Engineer: A tryptophan followed by a pair of glutamates stands out in a loop of our target, the ribonuclease toxin immunity protein CdiI from Paenibacillus.

Target: MLSQITDKKTQQELMERFFWFIGDGYFLDALHAYKKGEGFGIESIACLFHDEFQPWEETYFGNSGVAYIEEQDPYEESLMFVMNYQEFYRHLQQNSDKYLIKFPQKKIEVEECLNAYREKFNINDLSKE

Starting minibinder, 63 residues: MTPEEGLRRAEEKERFYEERIRTAKNGEELGHYHSKLIVNRLVLKEYLRTGNEELRPYFAEPF

Co-folded model of the target and the binder:
Amino acid sequence: MLSQITDKKTQQELMERFFWFIGDGYFLDALHAYKKGEGFGIESIACLFHDEFQPWEETYFGNSGVAYIEEQDPYEESLMFVMNYQEFYRHLQQNSDKYLIKFPQKKIEVEECLNAYREKFNINDLSKE
Amino acid sequence: MTPEEGLRRAEEKERFYEERIRTAKNGEELGHYHSKLIVNRLVLKEYLRTGNEELRPYFAEPF
């Protein structure tokens, strides 16, 4: 069974836990997957696009968007946090900024991935805001 | 496919994805198979809880 996370603090903690597992070593690999609309997971958490799920599955959340899913122990509820493509882009931007503080030499590659994501999902980058 | 065959197949998929993670050659492969493992576990947990036979074809699909 899935538990939909509606609490903002818990949503933030799940996002932070995922990118903590990703770390510095897998961040670019994750960006390259997401720019193509492909899922990527690490440890017990994945970010999965809507087309991973079929309408008859309880994990189905519609025809658009992305979810963080944290798998729990076998008999416990898994956690789910669904967002639209714009909201997920903000998560990618935020974590890219942190990554580029450590690895400024990767700026072009990161920017190319973020741009590819925006083009694929028709997102306007109107702000740093 | 019988319920018993479905469960056996689900266990085969889990072992397959776990092995692919263990032997991953790069980060893209590792992240891909982690995501597949999580999906397999979600579908299996739903099947075991509900008995929804619409889920059984998931386990019959090629890896």

How do they meet?

Analyst: All the complexes here are models, so structures and binding outcomes alike are predicted rather than measured. The binder's helix 2 runs across the target's strands and loops, while helix 3 reaches that tryptophan, W56.

Engineer: What do the binder substitutions E28Q and E46Q do?

Analyst: Predicted binding is essentially unchanged, so the parent stays. Q28 settles against target D29. Q46 removes a negative charge beside target E58, keeps the hydrogen bond to its backbone and adds one to W56's, without evident net benefit.

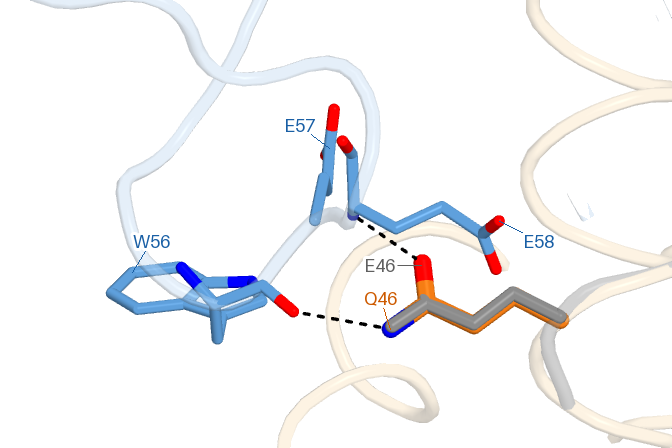
E46Q beside target W56, E57 and E58, with the old side chain gray, the new one orange and target residues blue. Only one of the repeated predictions is pictured each time, with dashes for its possible hydrogen bonds; the text counts only contacts that most of the models share.

Engineer: And G27R with E46R?

Analyst: The modelled interaction gets far weaker. Arginine at 46 might seem suited to the target's glutamates, but this candidate has no reliable placement, so contacts cannot explain the loss.

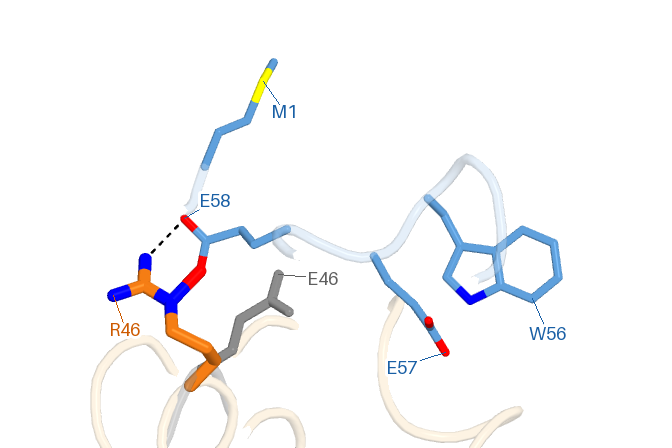
E46R with target M1, W56, E57 and E58.

Engineer: What about H34G and V43K?

Analyst: This candidate is predicted to bind more tightly and becomes the parent. V43 only grazed target E57; K43 forms a salt bridge with it, lies against F53 and hydrogen-bonds to E52's backbone. G34 gives up histidine's packing on target G41 and I42, while binder L30 now reaches I42. Lysine plausibly suits this acidic patch, though either substitution could contribute.

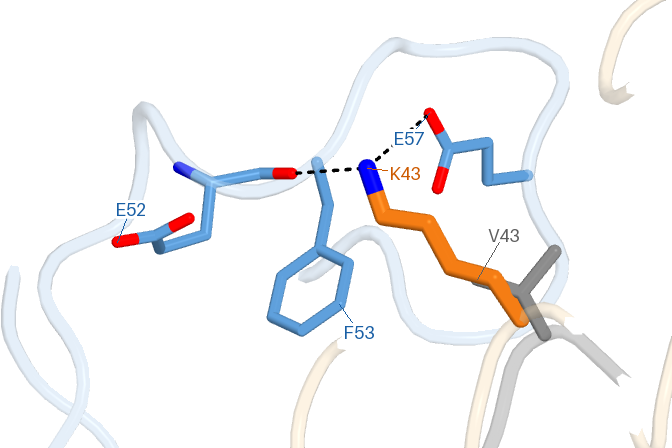
V43K with target E52, F53 and E57.

Engineer: On that parent, how do L42F and K43R fare?

Analyst: They are expected to hurt. F42 reaches more of the target, including L2, T59 and S78, but loses leucine's contact with F53. R43 keeps the salt bridge yet also leaves F53. That aromatic contact may matter more than extra reach.

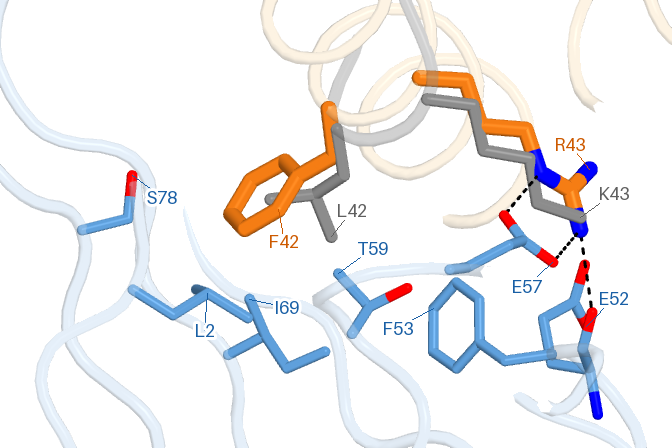
L42F and K43R among target L2, E52, F53, E57, T59, I69 and S78.

Engineer: What happens with S35A and E54L?

Analyst: The pair is computed to be favorable and is carried forward. A35 rests on target F40, as serine did. In helix 3, L54 keeps glutamate's contact with target W56 and adds a backbone hydrogen bond to it. Nonpolar side chains probably suit both aromatic neighbors.

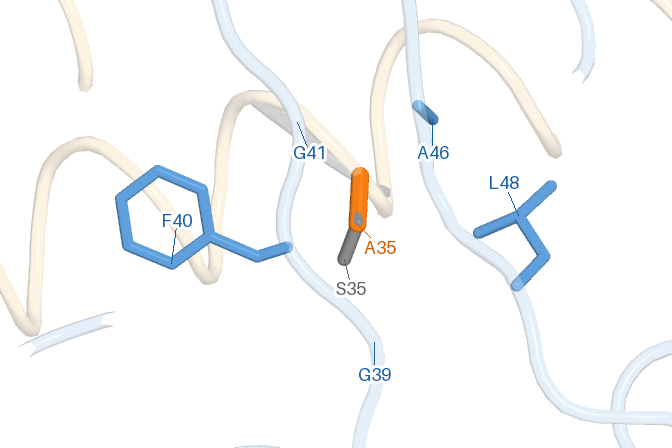
S35A with target G39, F40, G41, A46 and L48.

Engineer: How about G31F with A35Y?

Analyst: These are predicted to diminish binding sharply. F31 retains glycine's backbone hydrogen bond to target G41 and adds packing on Y26, F40 and I42, while Y35 hydrogen-bonds to target E52. But binder V39 loses target L48, and binder K45 loses its salt bridge to E71. The rings may be displacing the helix.

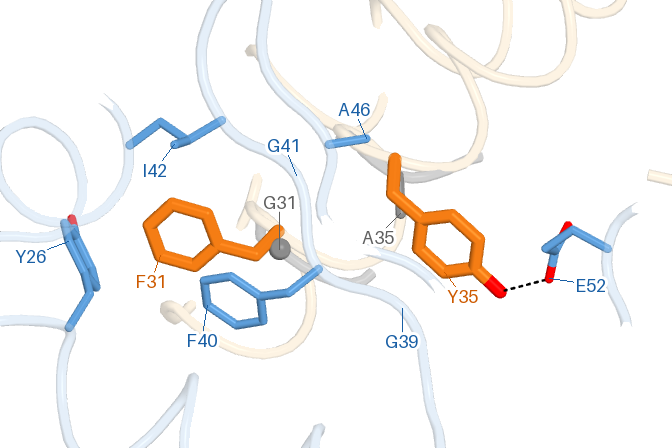
G31F and A35Y with target Y26, G39, F40, G41, I42, A46 and E52.

Engineer: And G6A with E18L, in helix 1?

Analyst: The modelled interaction gets stronger, making this the parent. Neither position holds a lasting target contact before or after, so the interface doesn't explain it. Alanine and leucine both favor helices and might steady the binder's fold.

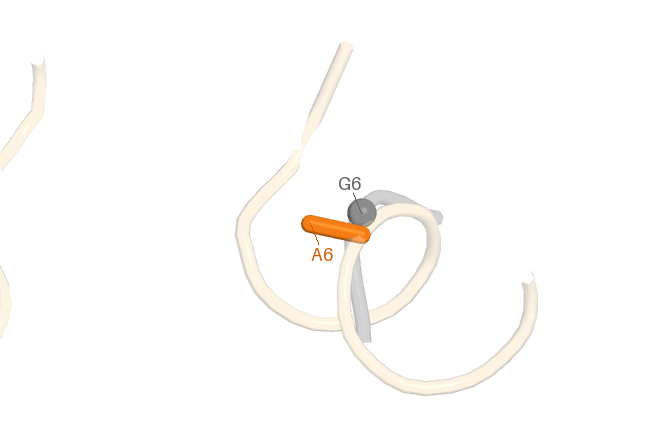
G6A, with no target residue near enough to draw.

Engineer: What comes of G31Y and A35H?

Analyst: Much weaker binding is predicted. Y31 keeps the bond to target G41 and leans on Y26, F40 and I42; H35 hydrogen-bonds to target E52 and G39's backbone. Meanwhile binder L30 loses I42. Again, crowding may outweigh the added contacts.

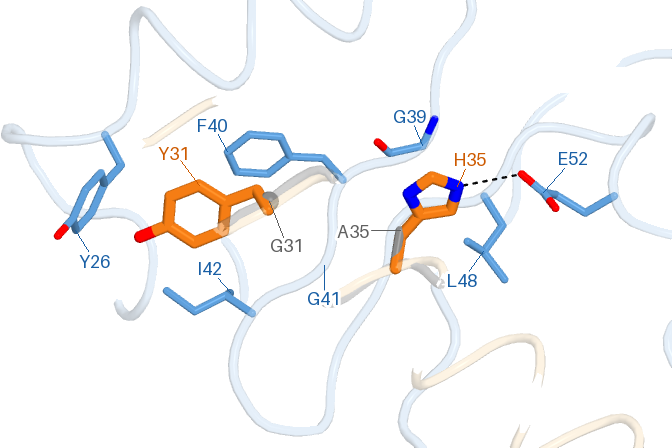
G31Y and A35H with target Y26, G39, F40, G41, I42, L48 and E52.

Engineer: What about G31L with L55G?

Analyst: They are computed to be strongly unfavorable, and the complex has no dependable arrangement. Leucine adds bulk where the backbones meet, and glycine removes the side chain that lay on target E57. Either could be responsible.

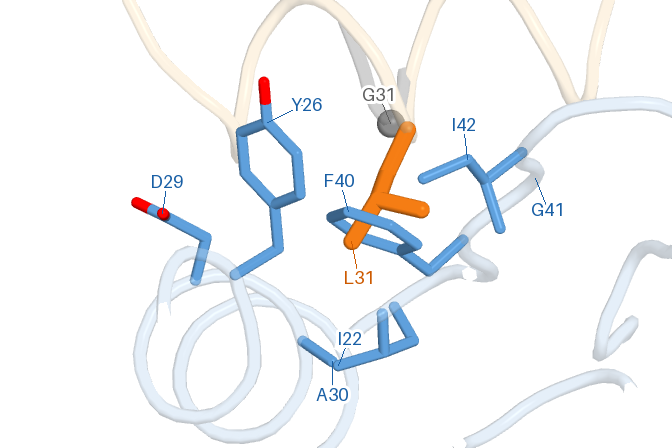
G31L overlaid on the parent's pose, with target I22, Y26, D29, A30, F40, G41 and I42.

Engineer: And G31Y together with E46R?

Analyst: The pair is expected to hurt badly. The parent's G31 and E46 bond to the backbones of target G41 and E58, but with no trustworthy pose, what replaces those bonds is unclear.

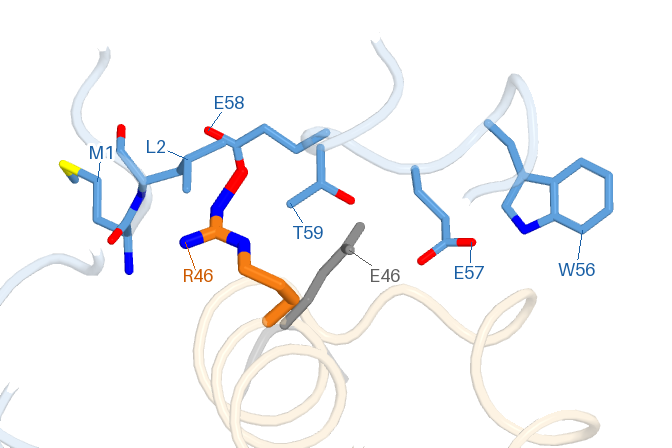
E46R with target M1, L2, W56, E57, E58 and T59.

Engineer: How do L42V and N52L do?

Analyst: This candidate is predicted to bind more weakly. Leucine sat against target F53 and I69, whereas the shorter V42 loses F53 and merely brushes I69. Binder L52 rests on target W56 but cannot make the side-chain hydrogen bond that asparagine could offer its backbone. Both losses plausibly count.

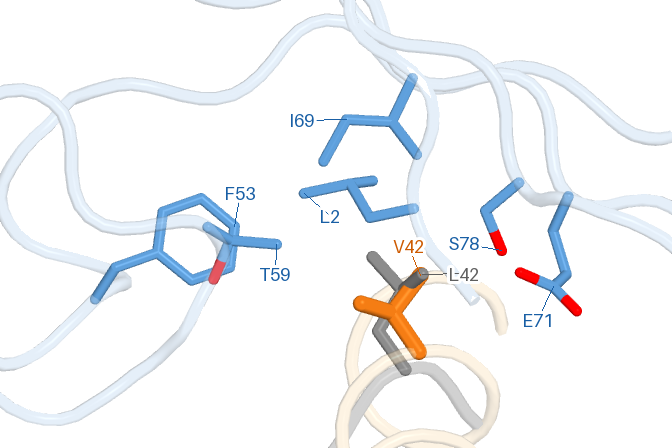
L42V with target L2, F53, T59, I69, E71 and S78.

Engineer: What of G31H and G34T?

Analyst: The modelled interaction weakens greatly. H31 keeps the backbone bond and gains target Y26, F40 and I42, and T34 presses on G41 and I42. Yet binder L30 loses I42 and binder V39 loses F53. Filling this space seems to unseat other contacts.

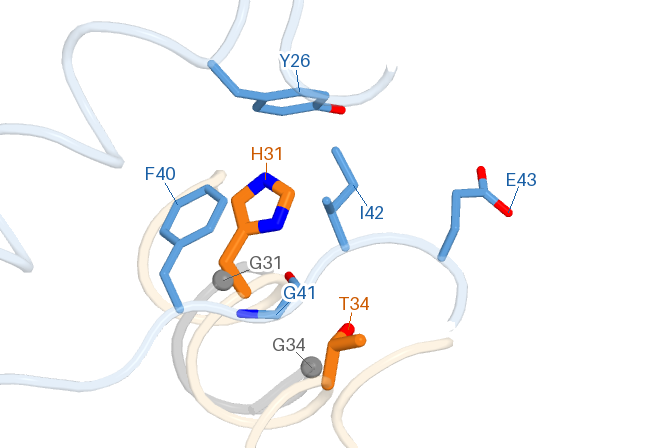
G31H and G34T with target Y26, F40, G41, I42 and E43.

Engineer: And E46S with E61Q?

Analyst: They are predicted to diminish binding. S46 still hydrogen-bonds to target E58, but loses glutamate's backbone bond and its packing on E57 and E58. Position 61 stays clear of the target. Since the candidate with Q46 held level, reach may matter more here than shedding negative charge.

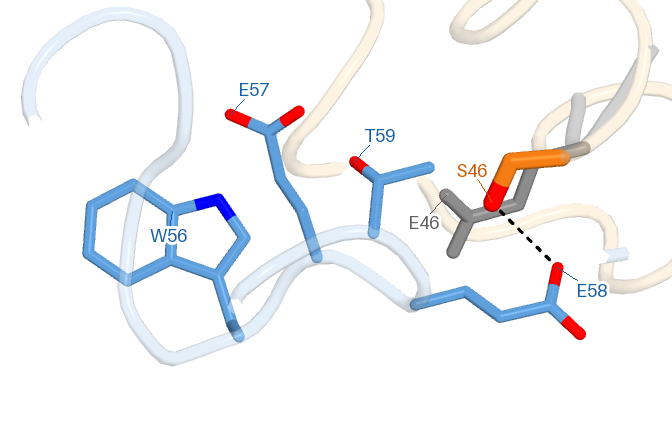
E46S with target W56, E57, E58 and T59.

Engineer: What do G27E and K45Q give?

Analyst: A computed weakening. Where glycine made only glancing contact, E27 meets target Y26 and brings like charge close to D29. Q45 gives up lysine's salt bridge to target E71, its contact with P74 and its bond to E76's backbone. Binder R41 now pairs with E71, apparently without making up the difference.

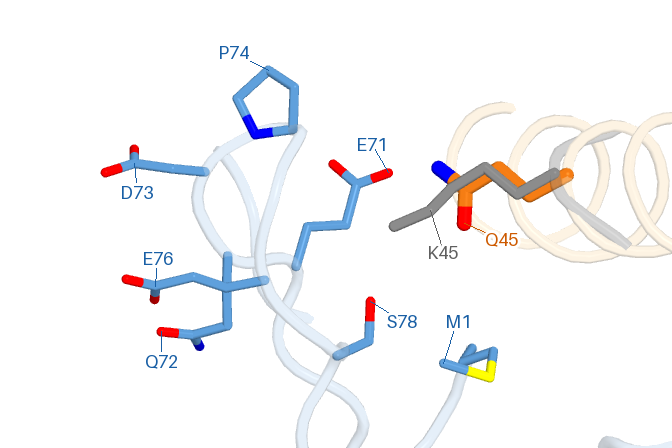
K45Q with target M1, E71, Q72, D73, P74, E76 and S78.

Engineer: How about G27F and K43H?

Analyst: This candidate is predicted to bind far more weakly. F27 adds packing on target G25, Y26 and D29. H43 hydrogen-bonds to target E57 but loses the salt bridge, F53 and E52's backbone. Shorter and mostly uncharged, histidine is probably a poor stand-in, though F27 may share the blame.

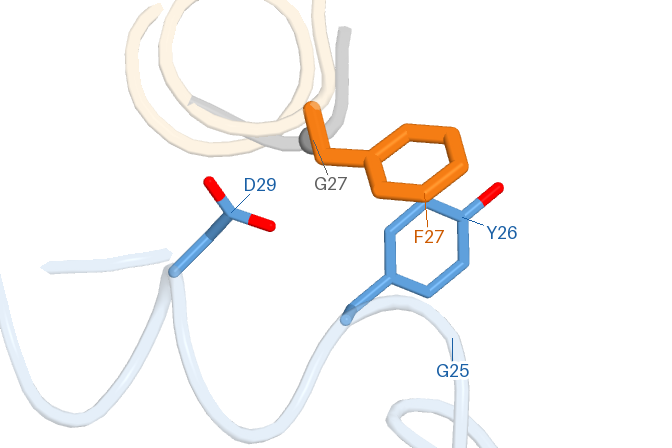
G27F with target G25, Y26 and D29.

Engineer: And E28G with R49A?

Analyst: They are computed to be unfavorable. G28 trades faint contacts for a backbone hydrogen bond to target D29, while A49 forfeits arginine's salt bridge to target E58. Losing that bridge, or loosening the helix with glycine, could explain it.

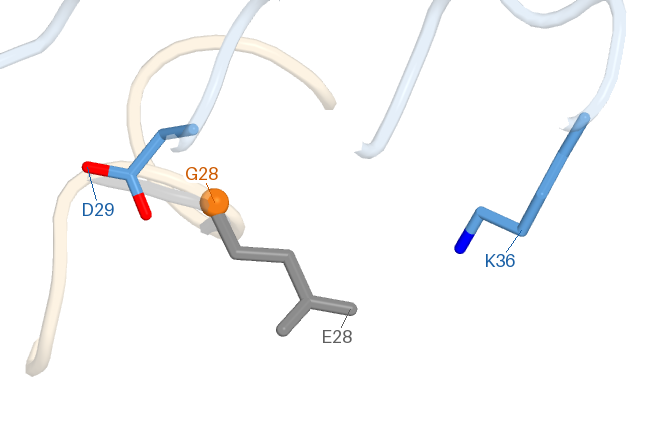
E28G with target D29 and K36.

Engineer: Which design comes out best overall?

Analyst: The one carrying H34G, V43K, S35A, E54L, G6A and E18L. It is predicted to bind far more tightly than the start, with a confidently modelled interface.

Final design: MTPEEALRRAEEKERFYLERIRTAKNGEELGHYGAKLIVNRLKLKEYLRTGNELLRPYFAEPF

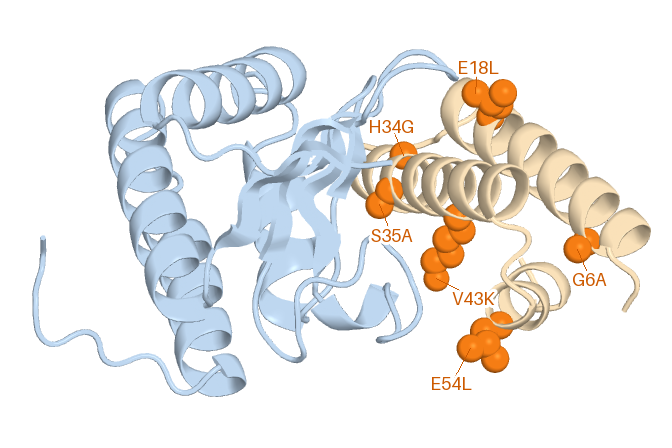
The final complex, target pale blue and binder pale orange, with side chains that differ from the start as orange spheres.

Engineer: So what does this target want from a binder?

Analyst: Substitutions came in pairs, so individual preferences are inferences. The predictions favor small residues where helix 2 crosses target F40 and G41: glycine at 31, bonding backbone to backbone, glycine at 34 and alanine at 35. Medium nonpolar side chains supply the packing, with binder L30 on target Y26 and I42, I38 on I45 and A46, V39 on L48 and F53, and L42 on F53 and I69.

Positive residues suit the target's glutamates: binder K43 for E57, K45 for E71 and R49 for E58. Position 46 appears to want glutamate or glutamine, reaching E58's backbone. At target W56, the models favor binder N52 for hydrogen bonding and L54 for packing, with L55 alongside on E57. Away from the interface, helix-forming residues at 6 and 18 may help.

They disfavor larger side chains at 27 and 31, rings at 35, arginine or serine at 46, and substitutions at 42 or 43 that surrender target F53, even when new contacts appear.